Shaping an antibody against an MSMEG_0570 family protein

The surface this antibody covers is a patchwork of helix, strand and loop, where aromatic side chains sit among serines and a few charged residues. It belongs to an MSMEG_0570 family nitrogen starvation response protein from Gammaproteobacteria, and the sequence used may be a single domain. All structures and binding effects here are inferred by computation, not observed in experiments.

Target sequence: MPSVNFTVKWPNGEQIQYYSPSTVIYKYLSMGQCYPSTQFLHQVENGLYAASERIRACYGFACSSAMDNLAMIKHQARLFELSPEDQITVIEMTNK

Starting antibody Fv: VH: QITLKESGPTLVKPTQTLTLTCTVSGFSPTRPIDHWIRQPPGKALEWLGVIDYNDNKGYNAAFMSRLTITKDNSKNQVVLTMNNMDPVDTATYYCARDVEYRARFPYWGQGTLVTVSS VL: DIQMTQSPSSLSASVGDRVTITCKASQDIEDYLAWYQQKPGKAPKLLIYDATYRATGVPDRFSGSGYGTDFTFTISSLQPEDIATYFCQQSYVSPWTFGQGTKLEIK

The predicted pose of the binder on its target:
Amino acid sequence: MPSVNFTVKWPNGEQIQYYSPSTVIYKYLSMGQCYPSTQFLHQVENGLYAASERIRACYGFACSSAMDNLAMIKHQARLFELSPEDQITVIEMTNK
Amino acid sequence: QITLKESGPTLVKPTQTLTLTCTVSGFSPTRPIDHWIRQPPGKALEWLGVIDYNDNKGYNAAFMSRLTITKDNSKNQVVLTMNNMDPVDTATYYCARDVEYRARFPYWGQGTLVTVSS
Amino acid sequence: DIQMTQSPSSLSASVGDRVTITCKASQDIEDYLAWYQQKPGKAPKLLIYDATYRATGVPDRFSGSGYGTDFTFTISSLQPEDIATYFCQQSYVSPWTFGQGTKLEIK
Repeated sequence: MPSVNFTVKWPNGEQIQYYSPSTVIYKYLSMGQCYPSTQFLHQVENGLYAASERIRACYGFACSSAMDNLAMIKHQARLFELSPEDQITVIEMTNK
Repeated sequence: QITLKESGPTLVKPTQTLTLTCTVSGFSPTRPIDHWIRQPPGKALEWLGVIDYNDNKGYNAAFMSRLTITKDNSKNQVVLTMNNMDPVDTATYYCARDVEYRARFPYWGQGTLVTVSS
Repeated sequence: DIQMTQSPSSLSASVGDRVTITCKASQDIEDYLAWYQQKPGKAPKLLIYDATYRATGVPDRFSGSGYGTDFTFTISSLQPEDIATYFCQQSYVSPWTFGQGTKLEIK
């Protein structure tokens, strides 16, 4: 299955595109869904670990790009100083 | 446009160690995920192994006891080391670039024929 | 390891003919299949990926179909420059494995 680009609208209005190496991310994120920040961070972390696991099964090592994208998302969340009730929206998910 | 080029010895004696270098030049829009693949004369391609931009490695189990892939980022080089060469290892050796962990190879080096003979 | 079996092993056709090559995987690989063209003394060239998608710059006379274990590669109208050996490759799981090839000649 193809990889997935997903675009997140952060509470400050910024829209940032991230990458999942596997369509398994659809089990964790839904296009058009709005999440409280704590729920989003939990689900995206679990989703990117699951996507990395698919690559590990194929290649024998964890997918570096999935972990890089997770690190970027966590870094953005710290920079924006999100409160738990801040809303994060997945505005687009497209297969590559 | 990226270019990959294999270099190293073309003749190796049985039991010796083969070292091949893949030099990558040009602009690449994606982070490097580079594979070594060989083709014995008149036979199918055989995948040997992969190294990614974070130095993660994967090897074909049939070769992993004598195969090492390393890289030198300062020179944009990926290095294949294969111990205990045998005449059955005579093949054209290619380096190839994978796109986004899809295990499809749009970019190949020209290949280098390595003959293993007394 | 997943074995890829191609047929036919060789094929002779005329310019303008429709050419079909098949590839069978020893287990379900979904749509994780690529086709390559290789001319003598040259590296393989990627033509088709994920069973059906043409790589950049590949003429539309080249196409692929299939899902699961049975895959087909087609040249809709053979051209003189299409003389080559054609390989399938599964991209489902390592070790990534290749078919033995189909040598295409022009009558």

Binder residues are marked VH (heavy) or VL (light) and numbered sequentially along each chain. Each mutant is made from the best design so far, the incumbent, and compared with it. Swaps carry forward only when a mutant replaces the incumbent.

Mutant 1 swaps VH Val50 to Phe in CDR-H2. The starting design cannot be placed reliably on the target, so the valine's contacts are unknown. The modelled interaction gets weaker. The mutant's placement is also uncertain, leaving no structural explanation.

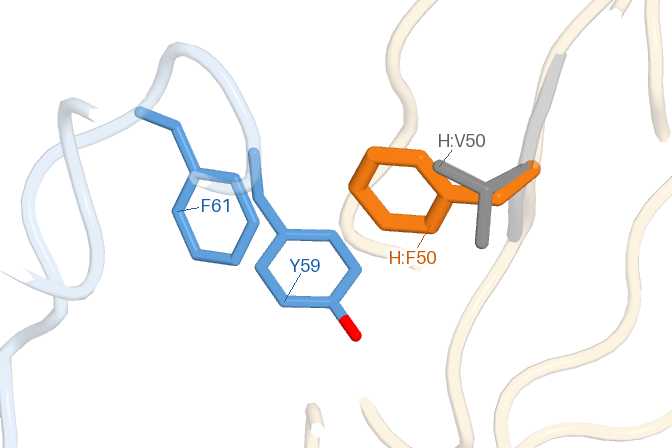
VH Val50 to Phe, with the old binder overlaid on the new pose, shows the old side chain in gray, the new in orange, and target Tyr59 and Phe61 in blue. Here and below, any dashes link polar atoms that lie close in one sampled model; the text follows the consensus of the predictions, so the two can differ.

Mutant 2 changes VH Asn56 to Lys, adding positive charge at a CDR-H2 position with no known partners. Predicted affinity stays about the same, and no dependable pose emerges.

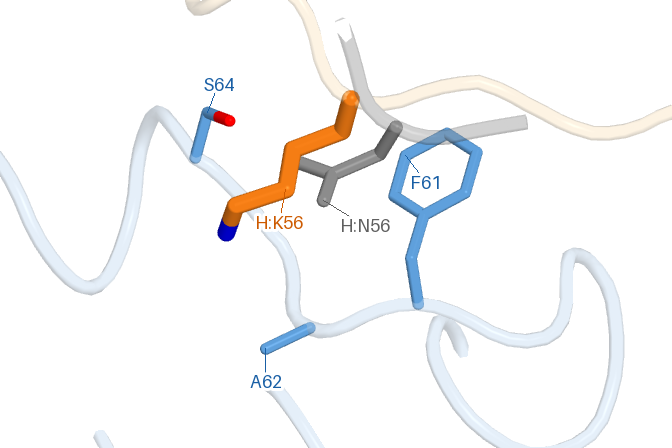
VH Asn56 to Lys is shown with target Phe61, Ala62 and Ser64.

Mutant 3 combines VH Arg31 to His in CDR-H1 with VL Tyr92 to Arg and VL Val93 to Met in CDR-L3, all without assignable contacts. The modelled interaction hardly changes, and the binder's position remains unsettled.

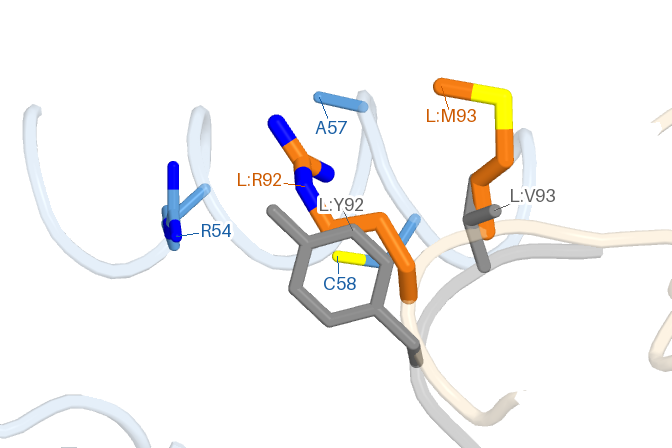
VL Tyr92 to Arg and VL Val93 to Met appear with target Arg54, Ala57 and Cys58.

Mutant 4 pairs VH Asn56 to Tyr with VL Glu30 to Leu in CDR-L1, replacing polar residues whose partners are unknown. The pair is expected to reduce affinity. Without a trustworthy pose, the cause stays open.

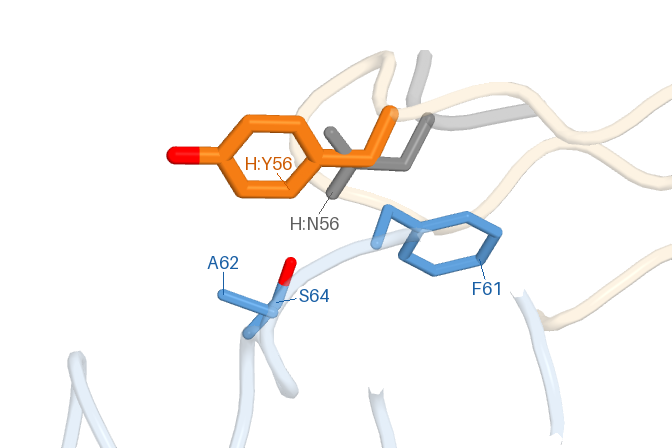
VH Asn56 to Tyr is shown with target Phe61, Ala62 and Ser64.

Mutant 5 swaps VL Ser94 to Ala, removing a CDR-L3 hydroxyl of undetermined role. Little change in affinity is expected, and placement is still unreliable. The starting design remains the incumbent.

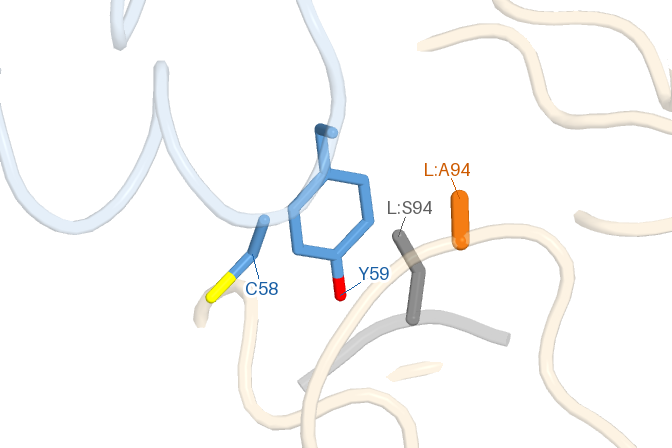
VL Ser94 to Ala appears with target Cys58 and Tyr59.

Mutant 6 changes VH Gly58 to Asn in CDR-H2 and VH Tyr101 to Phe in CDR-H3, neither with established contacts. The modelled interaction gets stronger, and this becomes the incumbent. A credible pose appears, with VH Asn58 hydrogen bonding to the backbone of target Tyr59 and resting against target Tyr59 and Phe61. VH Phe101 nestles among target Ile55, Tyr59, Phe61 and Cys63. That largely nonpolar patch may prefer a ring without a hydroxyl, although either swap could account for the gain.

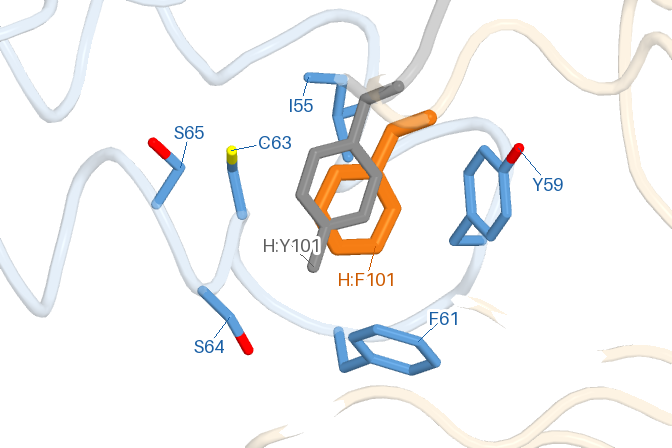
VH Tyr101 to Phe is shown with target Ile55, Tyr59, Phe61 and Cys63.

Mutant 7 swaps VH Asn58 to Leu and, in CDR-L1, VL Tyr32 to Glu. The asparagine touches target Tyr59 and Phe61, while the tyrosine leans on and hydrogen bonds to target Arg54. A large reduction in affinity is expected, and the pose becomes uncertain again. Disturbing hydrogen bonds on both chains may be responsible, and offering an acid to the arginine does not rescue the pair.

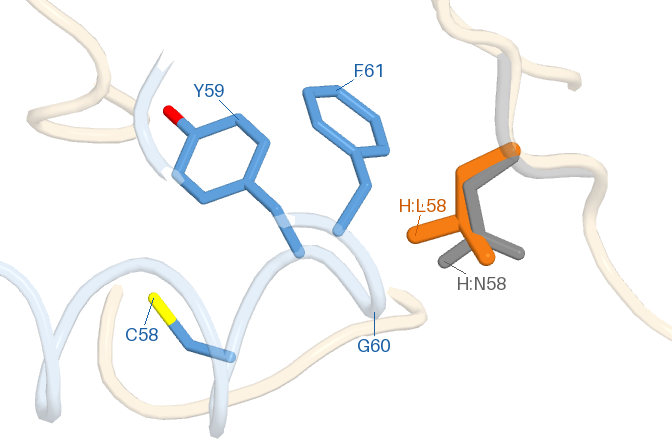
VH Asn58 to Leu, overlaid on the earlier design's pose, appears with target Cys58, Tyr59, Gly60 and Phe61.

Mutant 8 changes VH Phe105 to Leu, at a CDR-H3 position with no persistent target contact. The modelled interaction gets much stronger, making this the incumbent. The leucine makes no lasting contact either, but the interface shifts. VH Ile33 and His35 now meet target Tyr59, and VH Arg31 trades a salt bridge with target Asp68 for contact with target Tyr19. VH Val50 leaves target Phe61, and VH Asp52 loses its hydrogen bond to target Ser64. The smaller side chain probably acts indirectly, letting the binding loops settle differently.

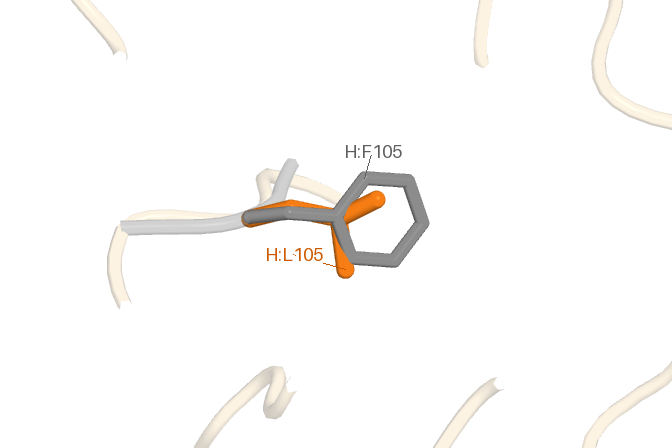
VH Phe105 to Leu is shown with the old binder overlaid on the new pose and no target residue near enough to draw.

Mutant 9 swaps VH Asn56 to Asp, where the asparagine lies against target Phe61. This is expected to enhance affinity, and the mutant takes over as incumbent. The aspartate keeps that contact and hydrogen bonds to the backbone and side chain of target Ser64. A carboxylate is a good acceptor for backbone amides and hydroxyls, which plausibly explains the gain. Elsewhere, VH Val50 regains target Phe61, while VH Arg31 and Tyr53 hydrogen bond to target Asn5 and Tyr19, respectively.

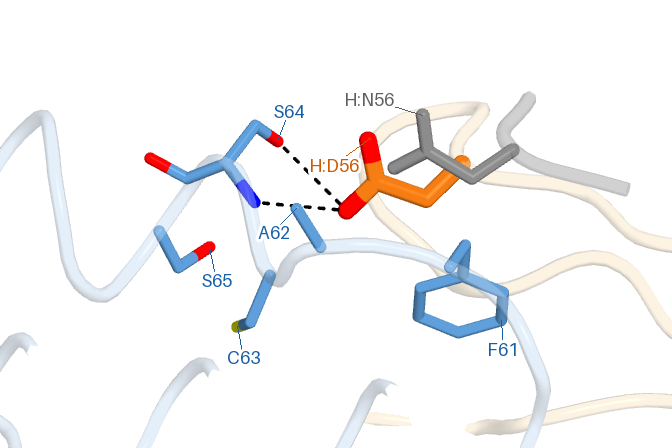
VH Asn56 to Asp appears with target Phe61 through Ser65.

Mutant 10 combines VH Asn54 to Arg in CDR-H2 with VH Glu100 to Asp in CDR-H3. The asparagine hydrogen bonds to target Ser64; the glutamate bonds to target Ser3 through backbone and side chain and touches target Lys96. The modelled interaction gets far weaker. Although the arginine keeps the serine bond and adds a salt bridge to target Asp68, the aspartate only grazes the target, and VH Tyr53 and Asp56 lose contacts. The new salt bridge apparently cannot offset the wider disruption.

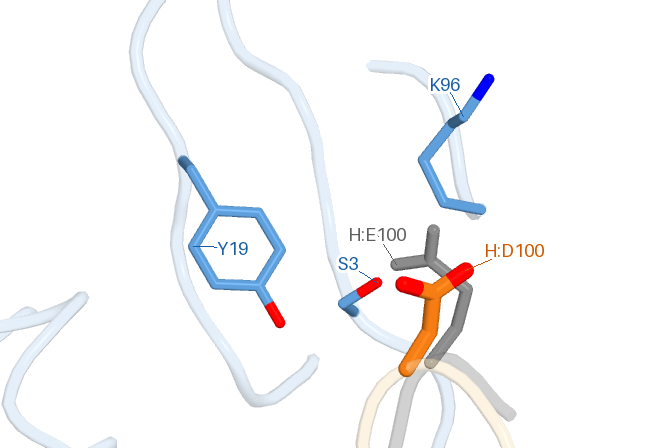
VH Glu100 to Asp is shown with target Ser3, Tyr19 and Lys96.

Mutant 11 pairs VH Asp52 to Tyr in CDR-H2 with VH Glu100 to Asp. The old aspartate touches target Phe61, and the glutamate holds target Ser3 and Lys96. Affinity is expected to fall. VH Tyr52 still meets target Phe61, but VH Val50 no longer does. VH Asp100 leaves target Ser3 and bonds to target Tyr19, while VH Tyr53 loses its bond there. The bulky tyrosine may displace its neighbors, though the swaps cannot be separated.

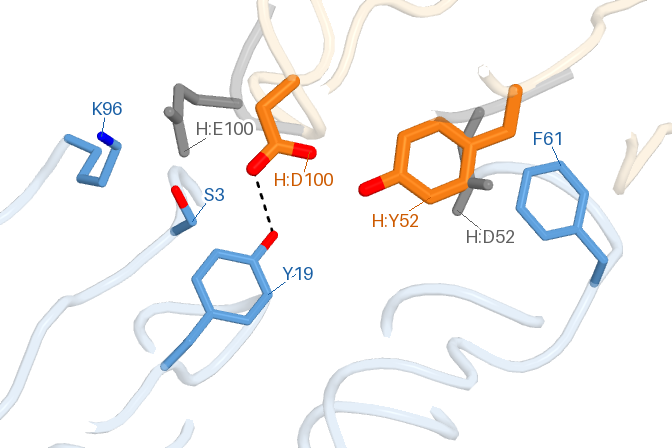
VH Glu100 to Asp and VH Asp52 to Tyr appear with target Ser3, Tyr19, Phe61 and Lys96.

Mutant 12 changes VL Asp31 to Asn, at a CDR-L1 position without stable target contact. The modelled interaction holds about level. The asparagine is equally unengaged, suggesting that this charge matters little.

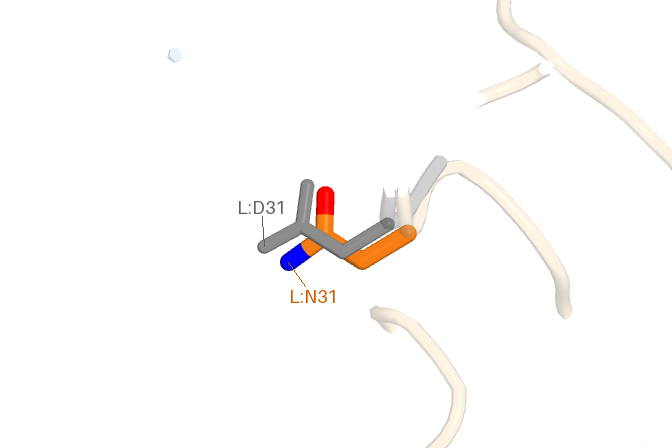
VL Asp31 to Asn is shown with no target residue near enough to draw.

Mutant 13 returns VH Asn58 to Gly, alongside VH Glu100 to Asp and VL Asp31 to Asn. Beforehand, VH Asn58 bonds to the target Tyr59 backbone and touches target Gly60, VH Glu100 engages target Ser3 and Lys96, and VL Asp31 has no regular partner. The combination is expected to enhance affinity and becomes the incumbent. The glycine only brushes the target, while VH Asp100 retains its backbone bonds to target Ser3 and its contact with target Lys96. These thinner contacts do not explain the gain. They do suggest that aspartate is acceptable at VH position 100 when the backbone pairing survives.

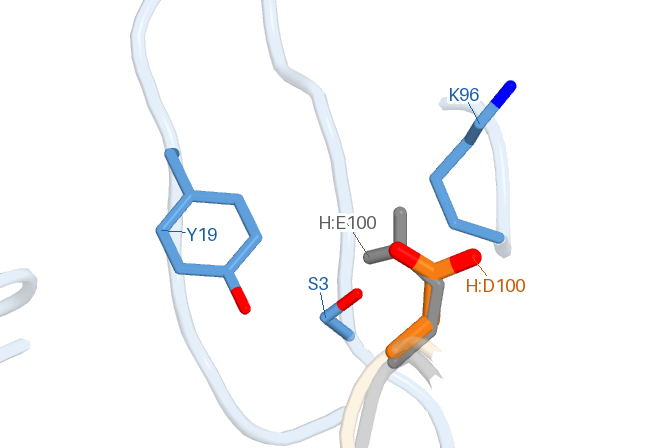
VH Glu100 to Asp appears with target Ser3, Tyr19 and Lys96.

Mutant 14 swaps VH Asp56 to Glu, VH Lys57 to Thr and VH Asp100 to Glu. The old residues respectively bond to target Ser64, skim target Gly60 and Phe61, and pair with target Ser3. Expected affinity is essentially unchanged. VH Glu56 loses the bonds to target Ser64, VH Thr57 stays peripheral, and VH Glu100 restores a side-chain bond to target Ser3. Loss and gain may cancel.

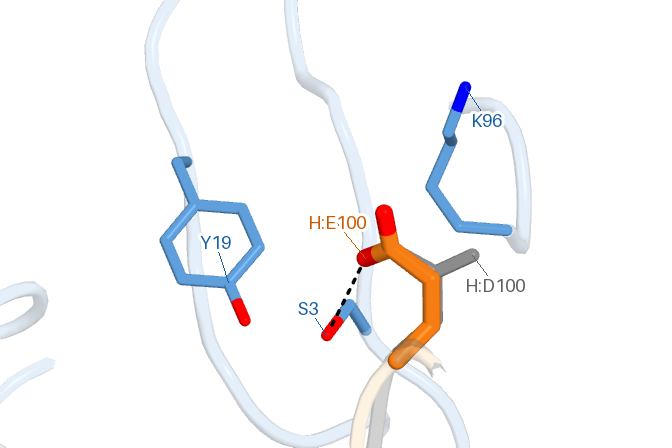
VH Asp100 to Glu is shown with target Ser3, Tyr19 and Lys96.

Mutant 15 changes VH Asp56 to Thr, VH Gly58 to Gln and VH Phe101 to Asn. The aspartate bonds to target Ser64, the glycine scarcely reaches the target, and the phenylalanine contacts target Tyr19, Pro21, Ile55, Tyr59, Phe61 and Cys63. The modelled interaction weakens sharply. VH Gln58 gains a bond to the target Gly60 backbone, but VH Thr56 loses target Ser64, VH Asn101 retains only target Ile55 and Tyr59, and VH Val50 and Tyr53 shed contacts. The accumulated polar and nonpolar losses probably outweigh the gains.

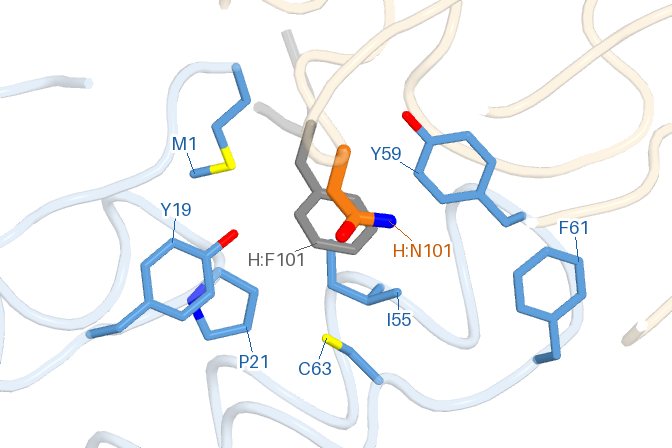
VH Phe101 to Asn appears with target Tyr19, Pro21, Ile55, Tyr59, Phe61 and Cys63.

Mutant 16 combines VH Ala103 to Leu in CDR-H3 with VL Ser94 to Tyr. Both old residues hydrogen bond through their backbones, the alanine to target Tyr59 and the serine to target Ala57 and Cys58. The swaps are expected to reduce affinity. Both larger side chains add packing, but VL Tyr94 loses the bond to target Cys58, and VL Trp96 stops resting against that cysteine. Extra bulk may pry apart a close backbone fit.

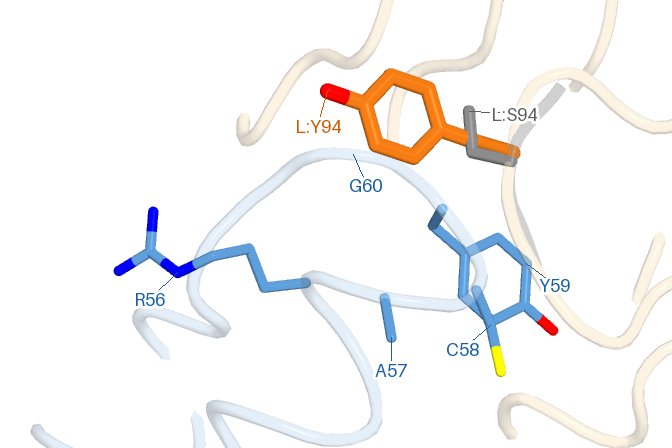
VL Ser94 to Tyr is shown with target Ala57, Cys58, Tyr59 and Gly60.

Mutant 17 swaps VH Phe101 to Ser, VL Tyr92 to Phe and VL Val93 to Leu. The phenylalanine covers the nonpolar patch, while the tyrosine and valine touch target Arg54 and Ala57, respectively. The modelled interaction is about as strong as before. Both VL replacements preserve their contacts, and VH Ser101 hydrogen bonds to the target Pro21 backbone. That bond or the VL swaps may compensate for the missing ring, which appears dispensable in this setting.

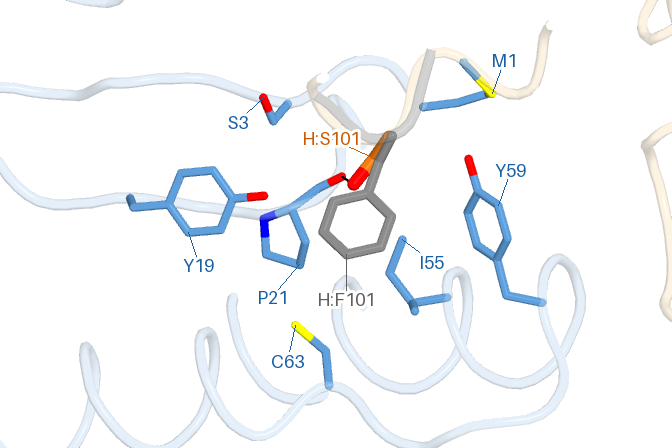
VH Phe101 to Ser appears with target Tyr19, Pro21, Ile55, Tyr59 and Cys63.

Mutant 18 pairs VH His35 to Leu in CDR-H1 with VH Ala103 to Tyr. The histidine lies against target Tyr59, to which the alanine's backbone bonds. The result is a weaker modelled interaction. VH Tyr103 keeps that bond and adds packing with target Met1, Cys58 and Tyr59. However, VH Leu35 and Asp98 do not pack against target Tyr59, and VH Asp100 loses its backbone pairing with target Ser3. Either the histidine's removal or the added bulk could be loosening the fit.

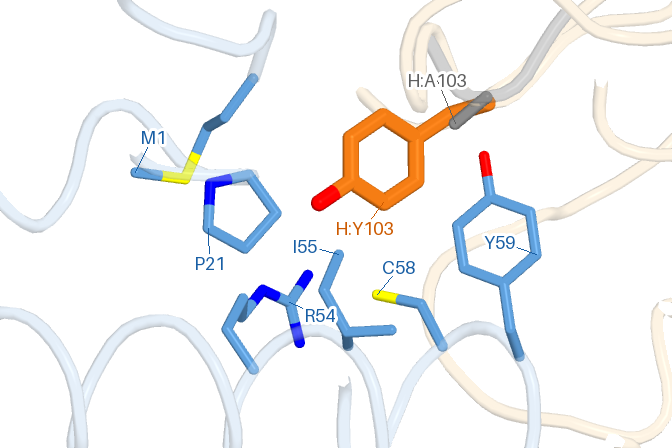
VH Ala103 to Tyr is shown with target Met1, Pro21, Arg54, Ile55, Cys58 and Tyr59.

The best design overall is mutant 13, which has a confidently modelled interface and is predicted to bind far more strongly than the start. It carries VH Asn56 to Asp, VH Glu100 to Asp, VH Tyr101 to Phe, VH Phe105 to Leu and VL Asp31 to Asn, with VH position 58 back at glycine.

Final sequence: VH: QITLKESGPTLVKPTQTLTLTCTVSGFSPTRPIDHWIRQPPGKALEWLGVIDYNDDKGYNAAFMSRLTITKDNSKNQVVLTMNNMDPVDTATYYCARDVDFRARLPYWGQGTLVTVSS VL: DIQMTQSPSSLSASVGDRVTITCKASQDIENYLAWYQQKPGKAPKLLIYDATYRATGVPDRFSGSGYGTDFTFTISSLQPEDIATYFCQQSYVSPWTFGQGTKLEIK

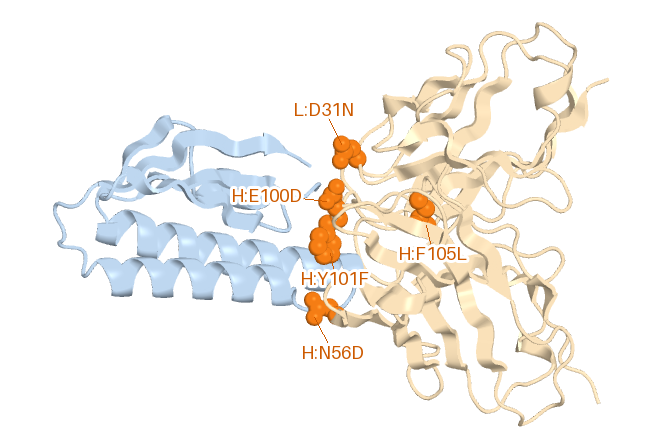
The final complex shows the target in pale blue and the binder in pale orange, with side chains that differ from the start as orange spheres.

The predictions favor a binder that surrounds target Tyr59 and Phe61. VH Ile33, His35, Val50 and Phe101 and VL Trp96 supply aliphatic and aromatic surfaces, and VH Asp98 hydrogen bonds to the tyrosine. Phenylalanine gives broad coverage at VH position 101, although serine is tolerated alongside other swaps. The clearest individual preferences are leucine over phenylalanine at VH position 105, away from direct contact, and a short acidic side chain at VH position 56, facing target Ser64.

Around that core, the predictions favor VH Tyr53 against target Tyr19 and Ser65, a compact polar residue such as VH Asn54, and intact backbone pairing: VH position 100, as aspartate or glutamate, with target Ser3, and VL Ser94 with target Ala57 and Cys58. They argue against added bulk at VH positions 50, 52, 54 and 103 and VL position 94, though most of that evidence comes from combined swaps. Above all, they disfavor gaining a local contact at the expense of the surrounding fit.